Researcher: The target is a CoA-binding domain protein from Campylobacter: MQNVIDTILKTAKNIAVVGLSPDCAKSSFQVAQFLQNEGFKIYPIYPKENEILGEKVYRNLGEIKDKIDLVLMFRKGEVANELLPLLIEKKIPNFWLQLEIFNDEVKEKCKNLDINFIQNKCIMIEYQNRKNNARA

The starting antibody Fv, numbered sequentially along each chain, is: VH: QVQLQESGAGLVKPSETLSLTCGVAGGSVRDGDWSWIRQPPGKGLEWIGEIFLTGFTNYNPSLKSRVTISVDTSKSQFSLKLSSVTAADTAVYYCARILHAFGDSEALAYWGQGTLVTVSS VL: DIQMTQSPSILSASVGDRVTITCRASQSIDDDLAWYQQKPGKAPTLVIYDATDLHSGVPSRFSGTESGTEFTLTISSLQPDDFATYYCQQYYRGTRTFGQGTKLEIK

The two are predicted to dock like this:
Amino acid sequence: MQNVIDTILKTAKNIAVVGLSPDCAKSSFQVAQFLQNEGFKIYPIYPKENEILGEKVYRNLGEIKDKIDLVLMFRKGEVANELLPLLIEKKIPNFWLQLEIFNDEVKEKCKNLDINFIQNKCIMIEYQNRKNNARA
Amino acid sequence: QVQLQESGAGLVKPSETLSLTCGVAGGSVRDGDWSWIRQPPGKGLEWIGEIFLTGFTNYNPSLKSRVTISVDTSKSQFSLKLSSVTAADTAVYYCARILHAFGDSEALAYWGQGTLVTVSS
Amino acid sequence: DIQMTQSPSILSASVGDRVTITCRASQSIDDDLAWYQQKPGKAPTLVIYDATDLHSGVPSRFSGTESGTEFTLTISSLQPDDFATYYCQQYYRGTRTFGQGTKLEIK
């Protein structure tokens, strides 16, 4: 788990953020803004708005033409079942469900698909922990 | 599962600063978004403010000039400071955890027991 | 500022009754609304979030609805444990406002 997270954070550049709210008071916005400030390219996926964090908003993962390294999800756990076929089709190697979001079915499927699956963890906290440990 | 407990002085003099802490057990204070709410005796609930795991804060506009909320991860606590208090600030003060489940829901899922703070000379 | 107007202020009902409490927002708040139950001397507890979603462990007799700026909490068959004060709360775009509360009393 920790070695996989380290690899994701060191190698991912293009992050599709499913459920990225335009509301700056929402955790999805704040975490995505953090990642953007750290140098990651953010691809917002949201049903409304044309722009979030200065980036074009997509209505679904399939619309994104650029290579995506990581899908970061802030939606109900069952949405992961809907996304998994698209990760497979687009050969996306990393799937991350944010804090308190679970899908054990997709977790098991990802083991057989060479997709790194993370759930119930905040990517910002994991990033900061590794930054702090490097300074110690 | 997450357990919250408010603590601090129960009596504060007018014009001084009300200071409370909320201890977080059964989970990590770093992994949550946290809120303070108050209820004057016999009256309704009033939101004071909140702090997100990002460090971002939101305050009730009517209180914003007097409110500071902060987190201390080494002590597993978050805190409230309310400056320049008057008798109108007498209330039961609650700390609460904001619900993360299902994306960006912001309902107040877990509450402390509450602590009465009286502002009196 | 977003105001939440809750009605009625006091509701008298008997065990087994169907009861409905209403909360009206002064503007659109999407589904950013919660319902809380509070018993005397206790902290509030979450019942409904995002207008219609039951919080974990809440009995299925509780339900929430949304229509425009009007939100309802319904208890389909009132139980003795349901007599309490109920508050709605909006959490739209960085603010939180509670309704003034509805005291649900035994008839």

Modeller: All structures and binding effects here are inferred by computation, not observed.

Researcher: With H: and L: marking the binder's chains and target residues unprefixed, take A to N at position H:101, G to W at H:103 and E to Y at H:106.

Modeller: H:A101 grazes E100, H:G103 grazes F74 and I101, and H:E106 rests against K26. The mutant ranks lower, so the start remains the working design. It has no reliable pose, which leaves the cause open.

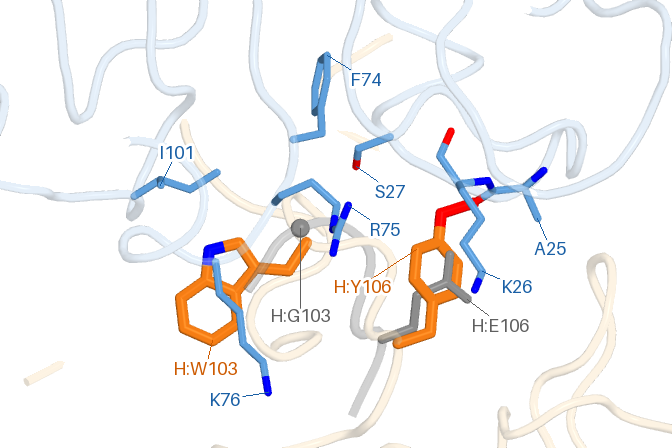
G to W at H:103 and E to Y at H:106 are shown near K26, F74 and I101, with old side chains gray, new ones orange and target residues blue. In every panel, a dashed line is a polar contact in that particular model; the description keeps to bonds found in a majority of the models.

Researcher: What about L to F at position H:53, N to G at H:58, D to Y at L:32 and R to K at L:93?

Modeller: H:L53 lies against C122, H:N58 skims A25, L:D32 forms a salt bridge with K26, and L:R93 holds D23 through packing and a backbone hydrogen bond. Predicted affinity falls. The placement is too uncertain to blame any one swap.

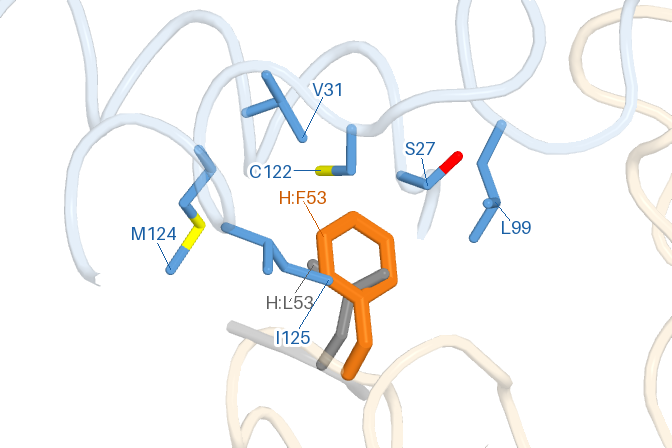
L to F at H:53 is shown with C122, M124 and I125.

Researcher: And T to H at position H:54, D to Y at L:30 and D to W at L:32?

Modeller: H:T54 touches M124 and hydrogen-bonds to Q30, while L:D30 and L:D32 pair with K48 and K26, respectively. This set is computed to be favorable and becomes the working design.

In a shifted pose, H:H54 meets I125 and L:W32 lies against K26. L:Y30 contacts P22, K48 and E49, hydrogen-bonding to E49. H:R30 loses I125 and N129, but H:E106 now pairs with K26 and L:E66 with K48. The rings may therefore add packing while both lysines keep an acidic partner.

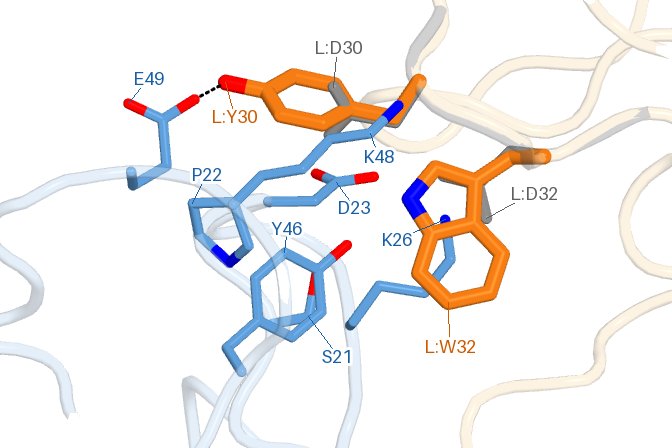
D to Y at L:30 and D to W at L:32 appear near P22, K26, K48 and E49, with the old binder laid onto the new pose.

Researcher: How about F to Y at position H:102, D to W at L:53 and R to N at L:93?

Modeller: H:F102 brushes F74 and I101, L:D53 pairs with K76, and the L:R93 backbone bonds to D23. Predicted binding is much weaker, and no dependable pose emerges. Removing the acid beside K76 may contribute.

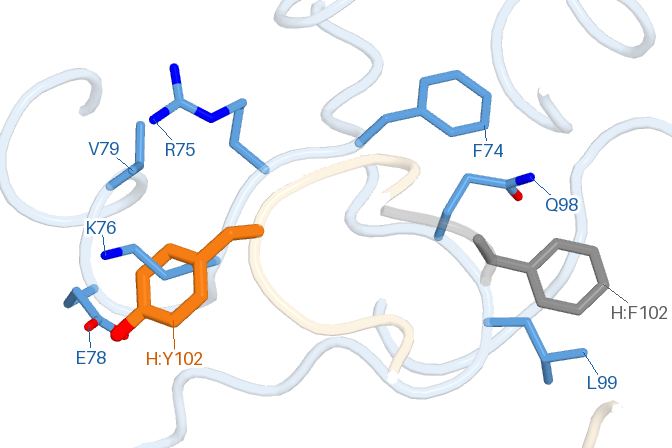
F to Y at H:102 is overlaid on the earlier pose near F74, K76 and L99.

Researcher: Take H to T at position H:54, F to R at H:56 and W to D at L:32.

Modeller: H:H54 sits against I125, H:F56 just reaches Q30, and L:W32 leans on K26. The combination is predicted to be deleterious. H:T54 now touches M124, and H:R56 touches Q30. L:D32 regains its K26 salt bridge but lies near D23, where repulsion may offset the attraction.

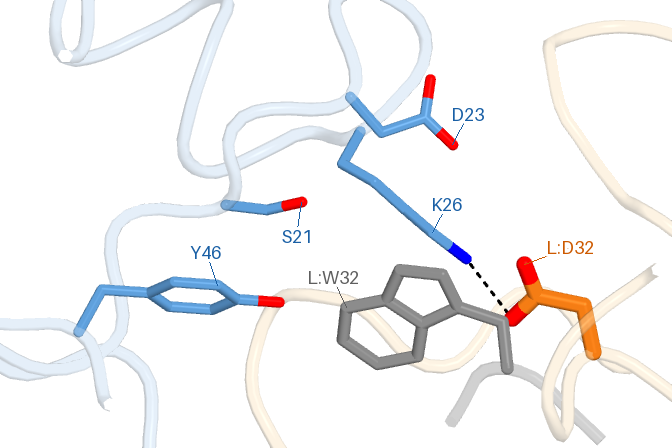
W to D at L:32 is shown with D23 and K26.

Researcher: Suppose those same three swaps come with E to N at position H:106.

Modeller: H:E106 lies along K26 and forms a salt bridge with it. Predicted affinity rises over the working design, and all four swaps carry forward.

The pose shifts, and hydrogen bonds link H:N106 to the A25 backbone, H:T54 to Q30, H:R56 to Q33, and H:R30 to Q128 and N129. L:Y30 loses P22 and E49. Only H:106 separates this mutant from the previous one, so asparagine makes the difference in this setting. With L:D32 and H:D104 already around K26, a neutral amide may fit better than another acid.

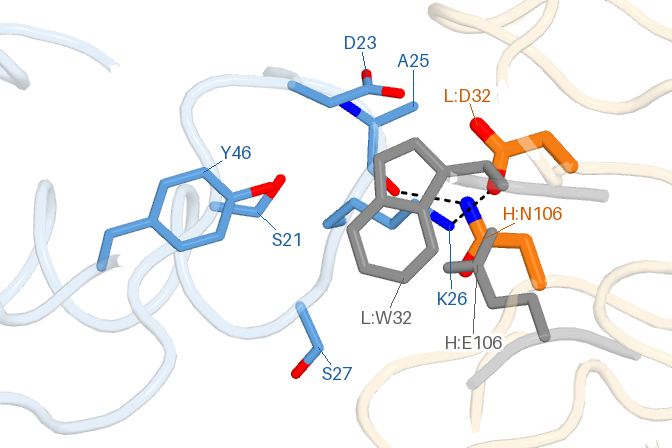
W to D at L:32 and E to N at H:106 appear beside D23, A25 and K26.

Researcher: What happens with R to F at position H:56, H to P at H:100 and D to E at L:32?

Modeller: H:R56 contacts Q30 and bonds to Q33, H:H100 skims L99 and E100, and L:D32 pairs with K26 near D23. This mutant ranks lower. H:F56 keeps only Q30, H:P100 presses against E100, and L:E32 has the same charged neighbors. H:D104 loses its hydrogen bonds to S27 and S28, perhaps because proline reshapes their shared binder loop.

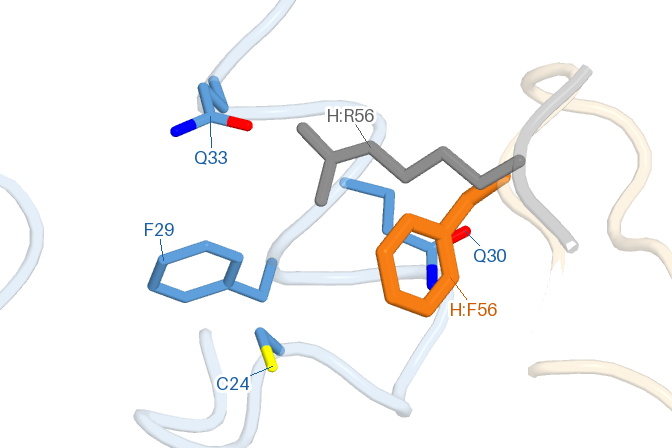
R to F at H:56 is shown with Q30 and Q33.

Researcher: Consider D to P at position H:31, F to Y at H:102 and G to M at H:103.

Modeller: H:D31 rests on L99, H:F102 grazes K76, and H:G103 grazes F74 and K76. Predicted binding is stronger, making this the working design.

H:Y102 settles against S27 and L99, and H:M103 against R75, K76 and I101. H:P31 has no stable contact, and H:L53 picks up I125 as H:R30 leaves that area. The added CDR-H3 packing probably helps, since flexible methionine suits both isoleucine and the carbon stems of basic side chains, but no swap is isolated.

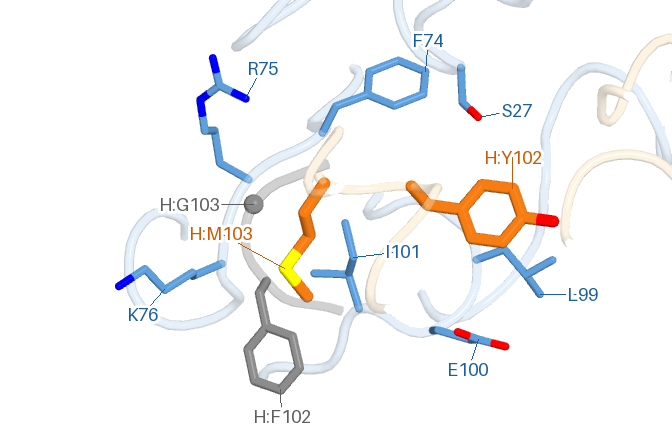
F to Y at H:102 and G to M at H:103 appear near S27, K76, L99 and I101, with the old binder laid onto the new pose.

Researcher: What of Y to F at position H:102, M to G at H:103 and D to E at L:32?

Modeller: H:Y102 and H:M103 pack as just described, and L:D32 pairs with K26. The change is computed to be unfavorable. L:E32 keeps the salt bridge, but H:F102 and H:G103 only skim the target. Contacts gained by H:R56 and H:D104 apparently cannot replace that packing.

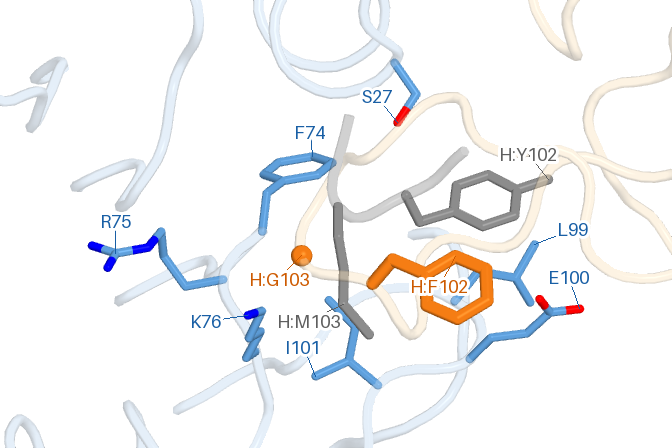
Y to F at H:102 and M to G at H:103 are shown with S27, R75, K76 and L99.

Researcher: And P to D at position H:31, Y to F at H:102, M to G at H:103 and N to L at H:106?

Modeller: H:P31 has no steady partner, H:Y102 and H:M103 reach L99 and I101 among others, and H:N106 now only brushes A25 and K26. Predicted affinity falls. Yet H:D31 meets L99, H:F102 meets K76, the H:G103 backbone bonds to S27, and H:L106 lies against A25 and K26. These contacts offer no clear explanation, though losing tyrosine and methionine again accompanies a drop.

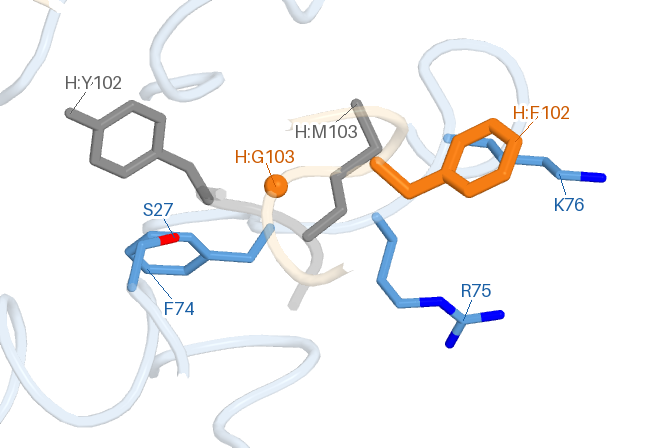
Y to F at H:102 and M to G at H:103 appear near S27 and K76, with the old binder laid onto the new pose.

Researcher: Take L to N at position H:53, Y to F at L:92 and R to D at L:93.

Modeller: H:L53 nestles against M124 and I125, L:Y92 grazes D23, and L:R93 holds D23. The mutant ranks far lower and has no trustworthy pose. A polar amide facing hydrophobic residues and an acid facing D23 are both plausible costs.

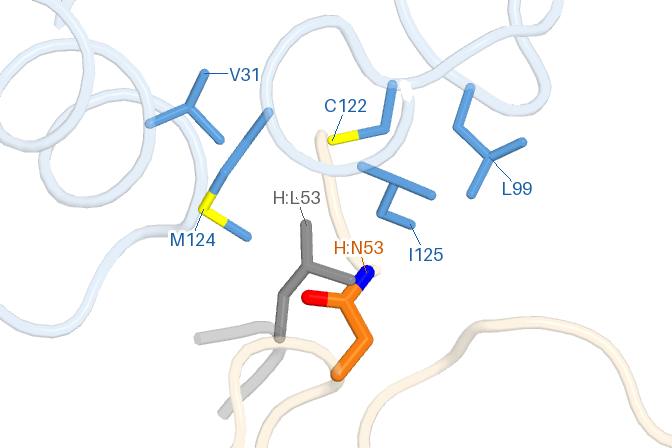
L to N at H:53 is overlaid on the earlier pose near M124 and I125.

Researcher: How do R to F at position H:30, T to H at H:54 and M to K at H:103 fare?

Modeller: H:R30 pairs with E100, H:T54 touches Q30 and M124, and H:M103 spans R75, K76 and I101. The swaps are predicted to be strongly deleterious. H:F30 trades the salt bridge for L99, H:H54 keeps only M124, and H:K103 finds no lasting contact, probably repelled by R75 and K76.

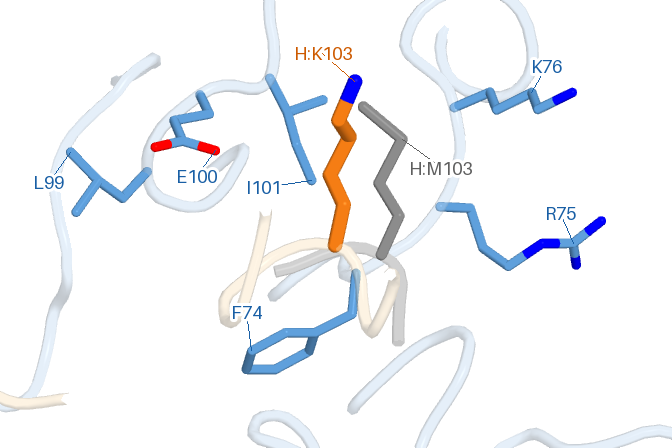
M to K at H:103 is shown with R75, K76 and I101.

Researcher: Consider R to Y at position H:30, F to N at H:52, L to I at H:53 and R to L at H:56.

Modeller: H:R30 pairs with E100, H:F52 covers A25 and Q30, H:L53 meets M124 and I125, and H:R56 skims C24 and Q30. Predicted affinity falls sharply. H:Y30 moves to I125, H:N52 retains only Q30, H:I53 touches S27 and M124, and H:L56 has no steady partner. Losing the salt bridge and the ring at H:52 may both matter.

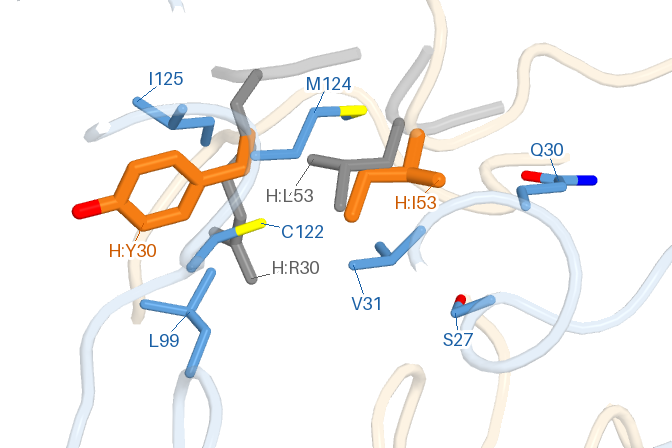
L to I at H:53 and R to Y at H:30 appear with S27, M124 and I125.

Researcher: What about L to I at position H:53, D to L at H:104 and G to R at L:94?

Modeller: H:L53 contacts M124 and I125, and L:G94 brushes D23 and A25. H:D104 lies against K26 and hydrogen-bonds to S28 and the backbone of S27 and S28. Predicted binding is far weaker, with no reliable placement. Leucine's side chain cannot make those bonds, a likely cost, although the other swaps may share the blame.

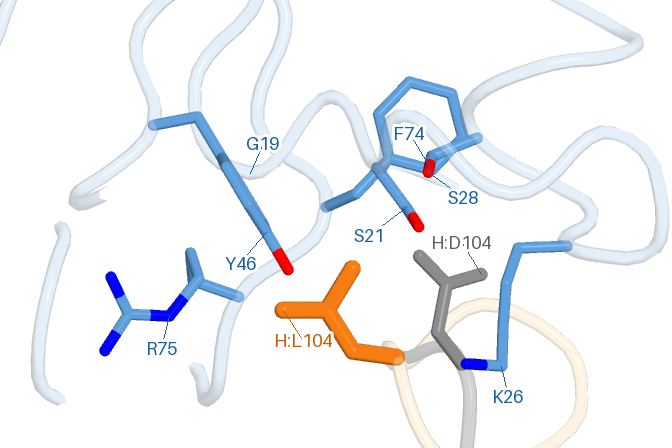
D to L at H:104 is shown with S21, K26 and S28.

Researcher: Which design ranks highest overall?

Modeller: The working design with H:P31, H:R56, H:Y102, H:M103, H:N106 and L:Y30 ranks far higher than the start, and its interface is predicted with moderate confidence: VH: QVQLQESGAGLVKPSETLSLTCGVAGGSVRPGDWSWIRQPPGKGLEWIGEIFLTGRTNYNPSLKSRVTISVDTSKSQFSLKLSSVTAADTAVYYCARILHAYMDSNALAYWGQGTLVTVSS VL: DIQMTQSPSILSASVGDRVTITCRASQSIYDDLAWYQQKPGKAPTLVIYDATDLHSGVPSRFSGTESGTEFTLTISSLQPDDFATYYCQQYYRGTRTFGQGTKLEIK

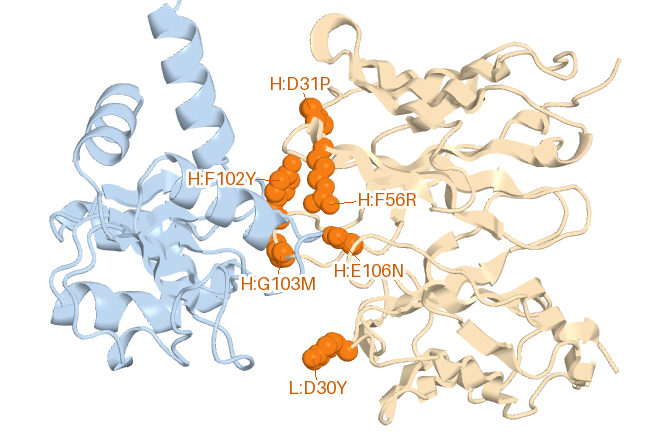
The final complex shows the target in pale blue and the binder in pale orange, with side chains that differ from the start as orange spheres.

Researcher: So what does this target want from a binder?

Modeller: The predictions favor a CDR-H3 with tyrosine at H:102 against S27 and L99, a flexible nonpolar side chain at H:103 against R75, K76 and I101, and aspartate at H:104 bonding to S27 and S28. When L:D32 pairs with K26, they prefer asparagine to glutamate at H:106.

Around that core, they favor a ring at H:52 over A25 and Q30, leucine at H:53 against M124 and I125, and arginines at H:30 and H:97 for E100 and at L:93 for D23. They argue against glycine or lysine at H:103, a polar residue at H:53, a hydrophobic one at H:104 and an acid at L:93. Because the swaps come in groups, most of these single-position preferences remain inferences.